The site on this target, an RNA polymerase sigma factor 70 region 4 type 2 domain-containing protein from an Actinomycetes bacterium, poses a problem of mixed chemistry. Its helices present leucine, isoleucine, valine and tryptophan close to arginine and aspartate, so a binder must cover oily surface without stranding charged groups. The binder here is a 116-residue nanobody, numbered sequentially along its chain, as is the target. All structures and changes in binding described here come from computation, and none has been measured.

Target sequence: MVDALWRAIDRLDLDLKLAILLRDVAGFSYSEIGEILEITLPTVKWRIYKAREGVQLALARQGLTPATDDEQAAATG

Starting nanobody: QVQLVESGGGLVRTGGSLRLSCAASGSISGFSRFKWYRQAPGLQREWIATIPSGFPPYYASSVEGRFTGSRENEETVYLYLNNLEPEDTAVYYCEVSVFFSDEGYWGQGTQVTVSS

Computed backbone of the complex, before any changes:
Amino acid sequence: MVDALWRAIDRLDLDLKLAILLRDVAGFSYSEIGEILEITLPTVKWRIYKAREGVQLALARQGLTPATDDEQAAATG
Amino acid sequence: QVQLVESGGGLVRTGGSLRLSCAASGSISGFSRFKWYRQAPGLQREWIATIPSGFPPYYASSVEGRFTGSRENEETVYLYLNNLEPEDTAVYYCEVSVFFSDEGYWGQGTQVTVSS
């Protein structure tokens, strides 16, 4: 799980990778990320959205999405 | 529905130590990130530590070297407060978020009082 997460993040373009690492791993606010990366708030939001989309799609292709418990229970059946 | 409870606060003398706990009452699906904050009387809430799943904790400069965060699992973390000073007197809060979510859940806080 964590290994697949790392691979998915690692495959992102650098700008997207930095945004998701700062947001989801480090927990910086969108405005703080804008200050750190010297980009506008709309650009921060867009990069985080695209980064999350890419990572979640990659995890879904491996059956590793953070899905409902029902989907996980069905997979064990 | 996640409910978050801080505990372990109390009254200690200068130079003393405490262990704070932050525990979610329900399961967290995914990777959690816990953050610790404190709020002294009359001051703004201050971030002091972040404990992300799968990454080392990191700290505000004001507490680095004295406070240590650790993780038990996705639902529970600790904050060890060492070499406490009167300036550390505050209500300590934790917040939990899940990766890929912008929602966070806060606890009600635990009081730490450091006397001379």
């Amino acid at each position: 799980m964590v290994d697949a997460l790392w691979r998915a993040i690692d495959r992102l373009d650098l700008d997207l990778k930095l945004a998701i690492l700062l947001r989801d791993v480090a927990g910086f606010s969108y405005s703080e990320i804008g200050e750190i990366l010297e980009i506008t708030l709309p650009t921060v939001k867009w990069r985080i959205y695209k980064a999350r989309e890419g990572v979640q799609l990659a995890l879904a292709r491996q059956g590793l999405t953070p899905a409902t418990d029902d989907e996980q229970a069905a997979a064990t059946g | 529905q996640v409910q978050l409870v801080e505990s372990g606060g109390g009254l200690v003398r200068t130079g003393g130590s405490l262990r704070l706990s932050c525990a979610a009452s329900g399961s967290i699906s995914g990777f959690s990130r816990f953050k610790w904050y404190r709020q002294a009387p009359g001051l703004q809430r201050e971030w002091i530590a972040t404990i992300p799943s799968g990454f080392p904790p990191y700290y505000a400069s004001s507490v680095e070297g004295r406070f240590t965060g650790s993780r038990e699992n996705e639902e529970t973390v600790y904050l060890y407060l060492n070499n406490l000073e009167p300036e550390d007197t505050a209500v300590y809060y934790c917040e939990v978020s899940v990766f890929f979510s912008d929602e966070g859940y806060w606890g009600q806080g635990t009081q730490v009082t450091v006397s001379s």

Each variant is compared with the parent sequence, the best design so far. Mutations are always in the nanobody.

The first variant, F31->K + K35->Y, is predicted to weaken binding. In the parent, CDR1 residue F31 rests against the target's M1, V2 and L5, while K35 hydrogen-bonds to the backbone of target G27. The variant has no reliable pose. Putting a charge on a nonpolar patch and replacing a flexible donor with a bulky ring could each be costly, and their effects cannot be separated.

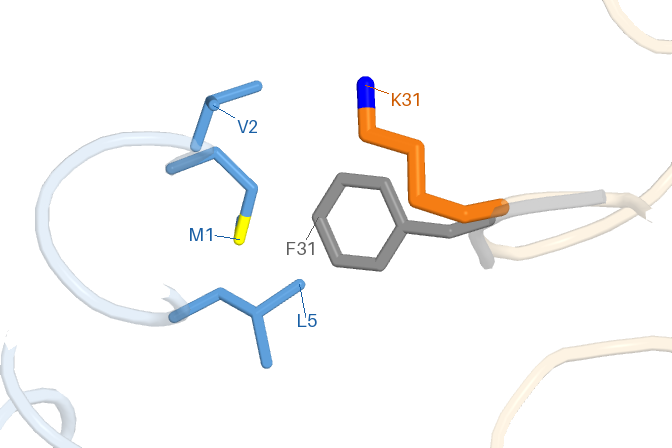
F31->K beside target M1, V2 and L5, with the old side chain in gray, the new one in orange and target residues in blue. Throughout, dashed lines are the polar contacts of just the one model drawn; the text counts only contacts that most of the models share.

D102->E is predicted to be very harmful. This CDR3 aspartate forms salt bridges with target R23 and R52, and both hydrogen-bonds to and lies against target Y30. Glutamate keeps the charge, yet the model cannot place the variant with confidence. The extra methylene probably pushes the carboxylate beyond the spot where these partners converge.

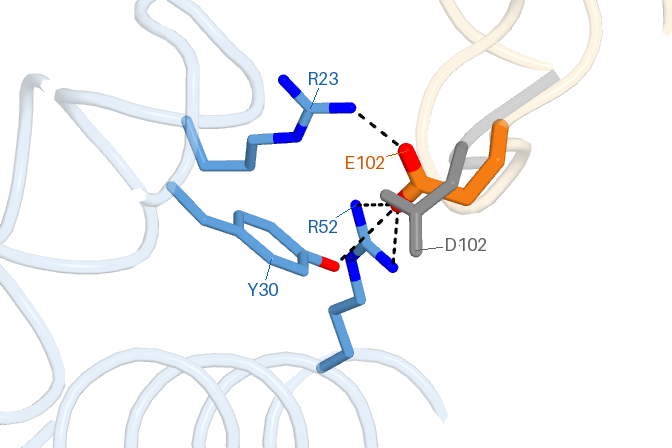
D102->E with target R23, Y30 and R52.

With R33->S + S101->A, binding is predicted to weaken sharply. R33, in CDR1, hydrogen-bonds to the backbone of target R23 and D24 and leans on G27, although it lies near the like charge of R23. S101, in CDR3, only grazes target D24 and R52. No dependable pose remains. Serine is probably too short to replace the arginine, but the alanine may contribute too.

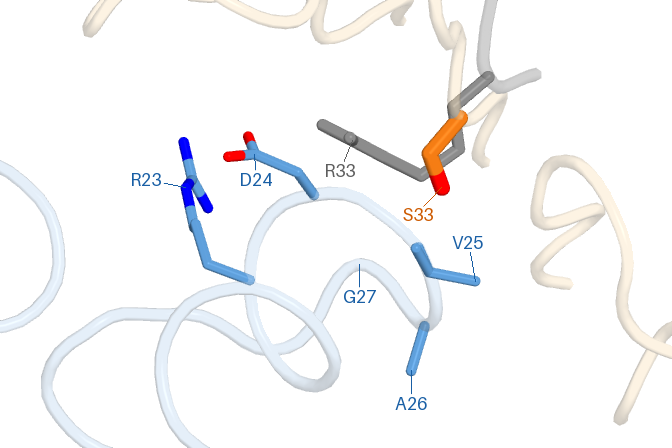
R33->S with target residues R23 through G27.

P57->N + Y58->H, both in CDR2, is predicted to strengthen binding. Position 57 has no lasting target contact before or after. Y58 lies against target A26 and hydrogen-bonds to its backbone, and histidine gives up both interactions. The contacts do not explain the gain, and neither mutation can be credited alone. This variant becomes the parent sequence.

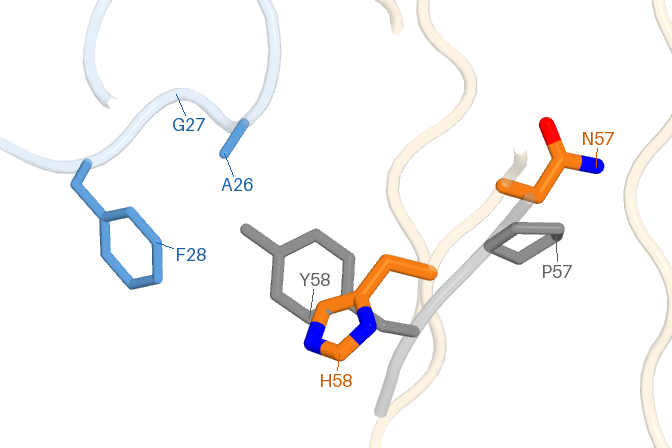
Y58->H + P57->N near target A26, G27 and F28.

The pair S29->E + S101->E is predicted to be strongly harmful. Both serines are peripheral, with CDR1 residue S29 brushing target P66 and S101 brushing D24 and R52. The variant's placement is uncertain. A glutamate at 101 might be repelled by target D24 or compete with the nanobody's D102 for R52, though the mutation at 29 could also be responsible.

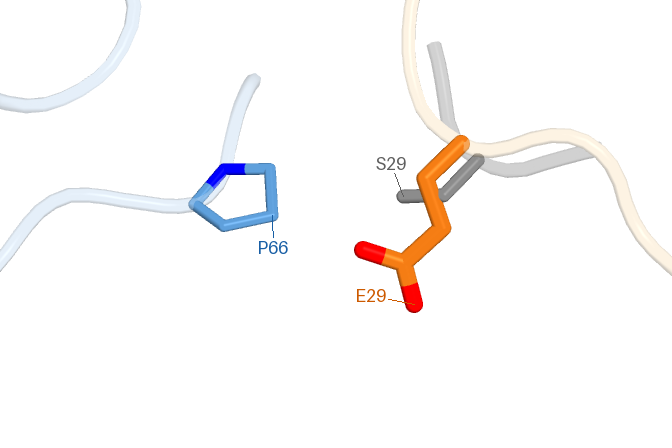
S29->E near target P66, with the variant laid onto the parent's pose.

F31->V is predicted to weaken binding. In the current parent the ring sits against target L5, whereas valine only skims M1. The nanobody's R33 also ceases to lie close to target R23, but any relief from repulsion is evidently not enough. Position 31 seems to need reach as well as nonpolar character.

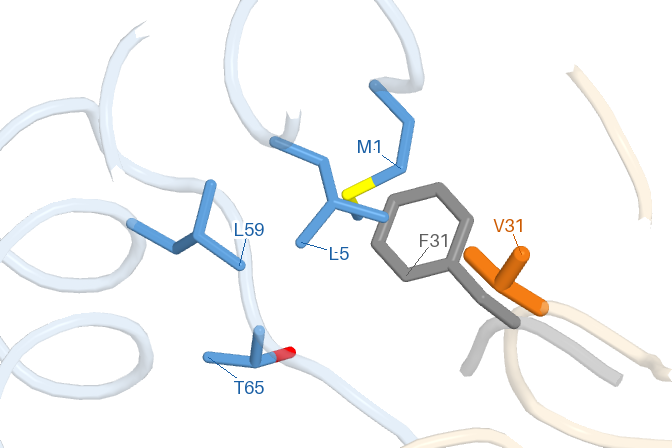
F31->V with target M1, L5, L59 and T65.

For F100->S, the prediction is much weaker binding. This CDR3 phenylalanine nestles among target I20, R52, V55, Q56 and L59, while its backbone hydrogen-bonds to D24. With serine there is no convincing pose. The backbone could in principle still make its bond, so the likely loss is the ring's cover of the hydrophobic residues and the aliphatic stems of R52 and Q56.

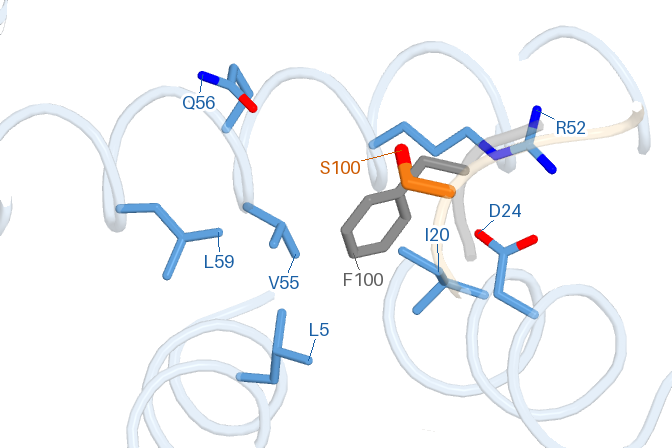
F100->S with target L5, I20, D24, R52, V55, Q56 and L59.

R33->Y is predicted to be highly harmful. It removes the positive charge near target R23, but also the guanidinium that bonds to the backbone of R23 and D24, and the complex is no longer modelled with confidence. A rigid ring with a hydroxyl apparently cannot stand in for arginine's spread of donors.

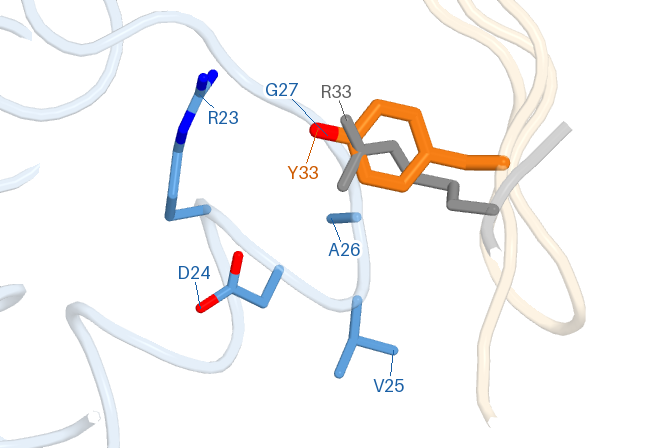
R33->Y with target residues R23 through G27.

Reversing the charge with R33->E is predicted to weaken binding greatly. Glutamate might seem a match for target R23, yet no reliable pose emerges. A carboxylate cannot donate hydrogen bonds to backbone carbonyls, and it would sit near target D24. The serine, tyrosine and glutamate variants all fit the inference that arginine's backbone bonds outweigh its unfavorable neighbor.

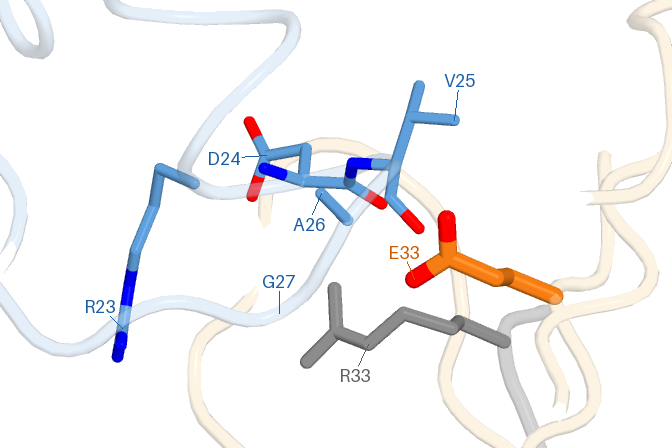
R33->E with target residues R23 through G27.

S53->V + V98->P is predicted to be very harmful. Neither S53 in CDR2 nor V98 in CDR3 touches the target consistently, and the variant has no trustworthy pose, so the contacts offer no explanation. An effect on loop shape is possible, from either mutation or from the combination.

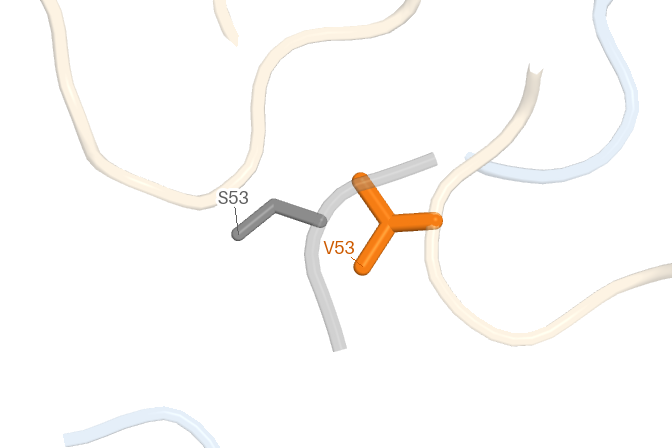
S53->V, with no target residue close enough to be drawn.

A large loss of binding is predicted for D102->I. Isoleucine can neither pair with target R23 and R52 nor hydrogen-bond to Y30, and the variant cannot be placed securely. Taken with the glutamate result, this suggests that the position needs both a negative charge and a short side chain.

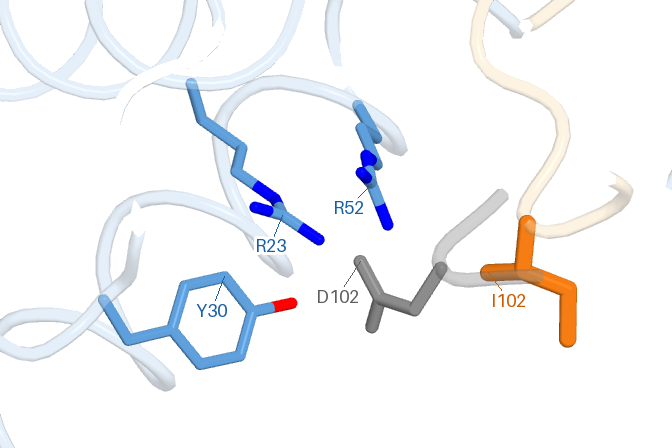
D102->I with target R23, Y30 and R52.

F100->W + D102->I is also predicted to be severely harmful. A larger ring replaces the one lodged among target I20, R52, V55, Q56 and L59, the salt bridges from position 102 are removed, and the pose is again unresolved. Because D102->I is so damaging alone, this shows only that tryptophan does not rescue it.

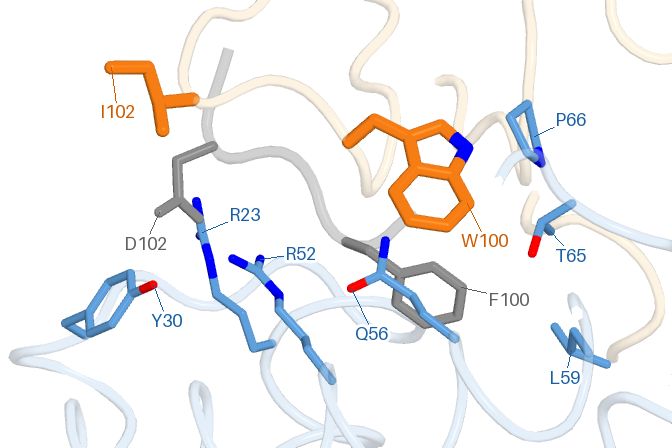
F100->W + D102->I with target R23, Y30, R52, Q56, L59, T65 and P66, the variant laid onto the parent's pose.

S29->F + S101->N is predicted to weaken binding substantially. The serines make only glancing contact, S29 with target P66 and S101 with D24 and R52, and their replacements yield no credible pose. Larger side chains may crowd the interface or disturb the loops. Every variant that alters S101 has fared badly, but each carries a second mutation.

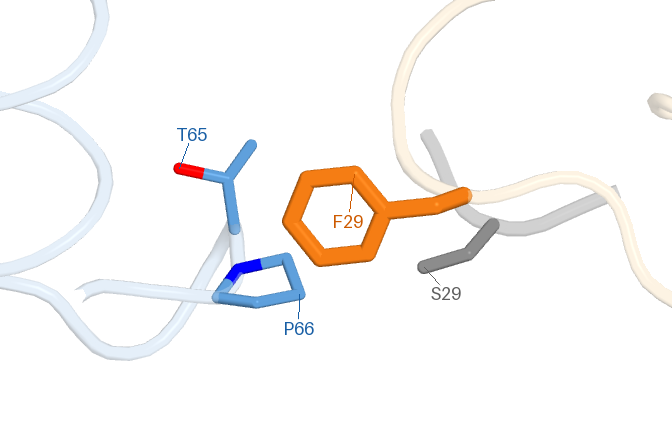
S29->F near target T65 and P66, with the variant laid onto the parent's pose.

I28->L + F99->L is predicted to be very harmful. I28, in CDR1, has no steady contact with the target, while F99, in CDR3, lies across target L5, D24 and V25. Both mutations preserve hydrophobicity, yet the pose becomes unreliable. Leucine may be a poor substitute for the flat ring at 99, although a change in CDR1 packing cannot be excluded.

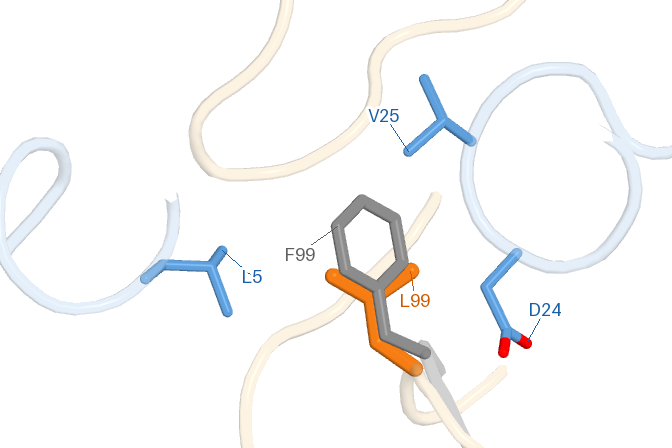
F99->L with target L5, D24 and V25.

S32->T + F99->Y is predicted to be helpful. Position 32, in CDR1, makes no sustained target contact with either residue, and tyrosine covers the same target L5, D24 and V25 as phenylalanine. The nanobody's R33 is no longer close to target R23, which may ease repulsion, but this variant cannot show which mutation matters. It becomes the parent sequence.

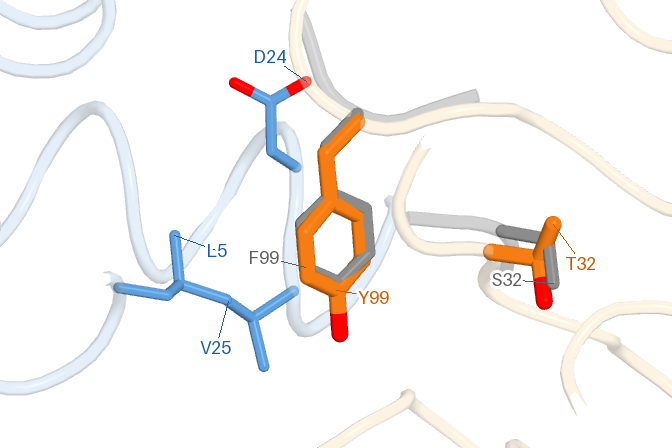
F99->Y + S32->T with target L5, D24 and V25.

The reversion Y99->F, with T32 retained, is predicted to weaken binding. The ring still meets target L5, D24 and V25, but the nanobody's K35 loses its packing against target G27. This isolates a benefit from the tyrosine hydroxyl. No hydrogen bond from it to the target is seen, so it may act by organizing nearby side chains.

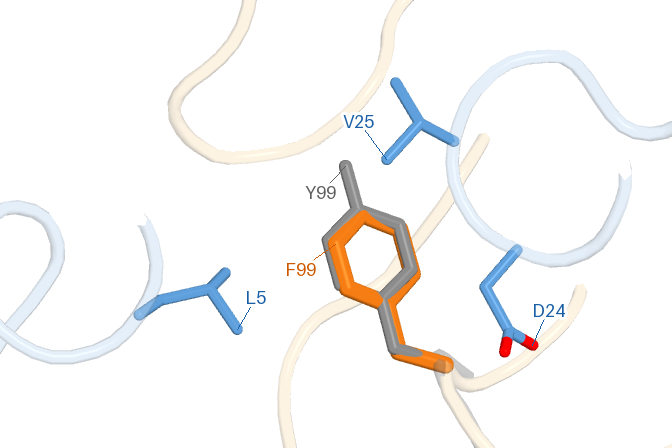
Y99->F with target L5, D24 and V25.

V98->P on its own is predicted to strengthen binding greatly. Valine just grazes target D24 in this parent, and proline makes no steady contact, but the backbone of nanobody S101 gains a hydrogen bond to target R52. Proline restricts backbone rotation and plausibly holds CDR3 in a shape that suits the site. The earlier loss with S53->V + V98->P may therefore stem from S53->V, although the parent also differed then at positions 32 and 99. This mutation is kept.

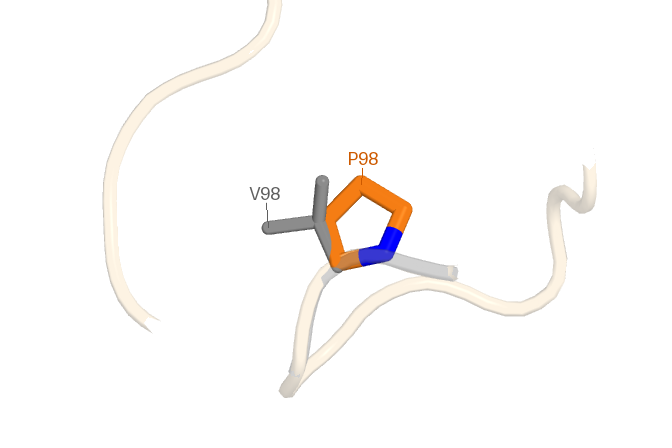
V98->P, with no target residue close enough to be drawn.

The best design overall carries S32->T + P57->N + Y58->H + V98->P + F99->Y. It has a confidently modelled interface and is predicted to bind much more strongly than the starting nanobody.

Final nanobody: QVQLVESGGGLVRTGGSLRLSCAASGSISGFTRFKWYRQAPGLQREWIATIPSGFPNHYASSVEGRFTGSRENEETVYLYLNNLEPEDTAVYYCEVSPYFSDEGYWGQGTQVTVSS

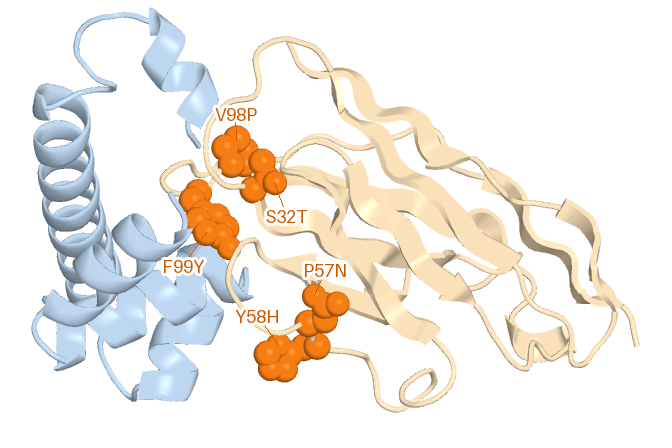
The final complex, with the target in pale blue, the nanobody in pale orange and side chains that differ from the start as orange spheres.

Against this target, the predictions favor aromatic rings over the nonpolar surface: F100 among target I20, V55 and L59, Y99 across target L5, D24 and V25, and F31 on target M1, V2 and L5. In CDR2, P52 lies on target V25, F55 covers target W6, I9, L21 and V25, and the G54 backbone bonds to W6, though these positions are untested. The polar contacts appear to need exact geometry, with a short acid at 102 for target R23, Y30 and R52, and arginine at 33 for the backbone of R23 and D24. K35 adds a bond to the G27 backbone, and proline at 98 is favored, probably for the shape it gives CDR3.

The predictions argue against shrinking the rings at 31 and 100, lengthening or neutralizing D102, and replacing R33 merely to avoid a like charge. Paired mutations also counsel caution with leucine at 99, valine at 53 and substitutions at S29 and S101, since a residue with little target contact is not necessarily free to change.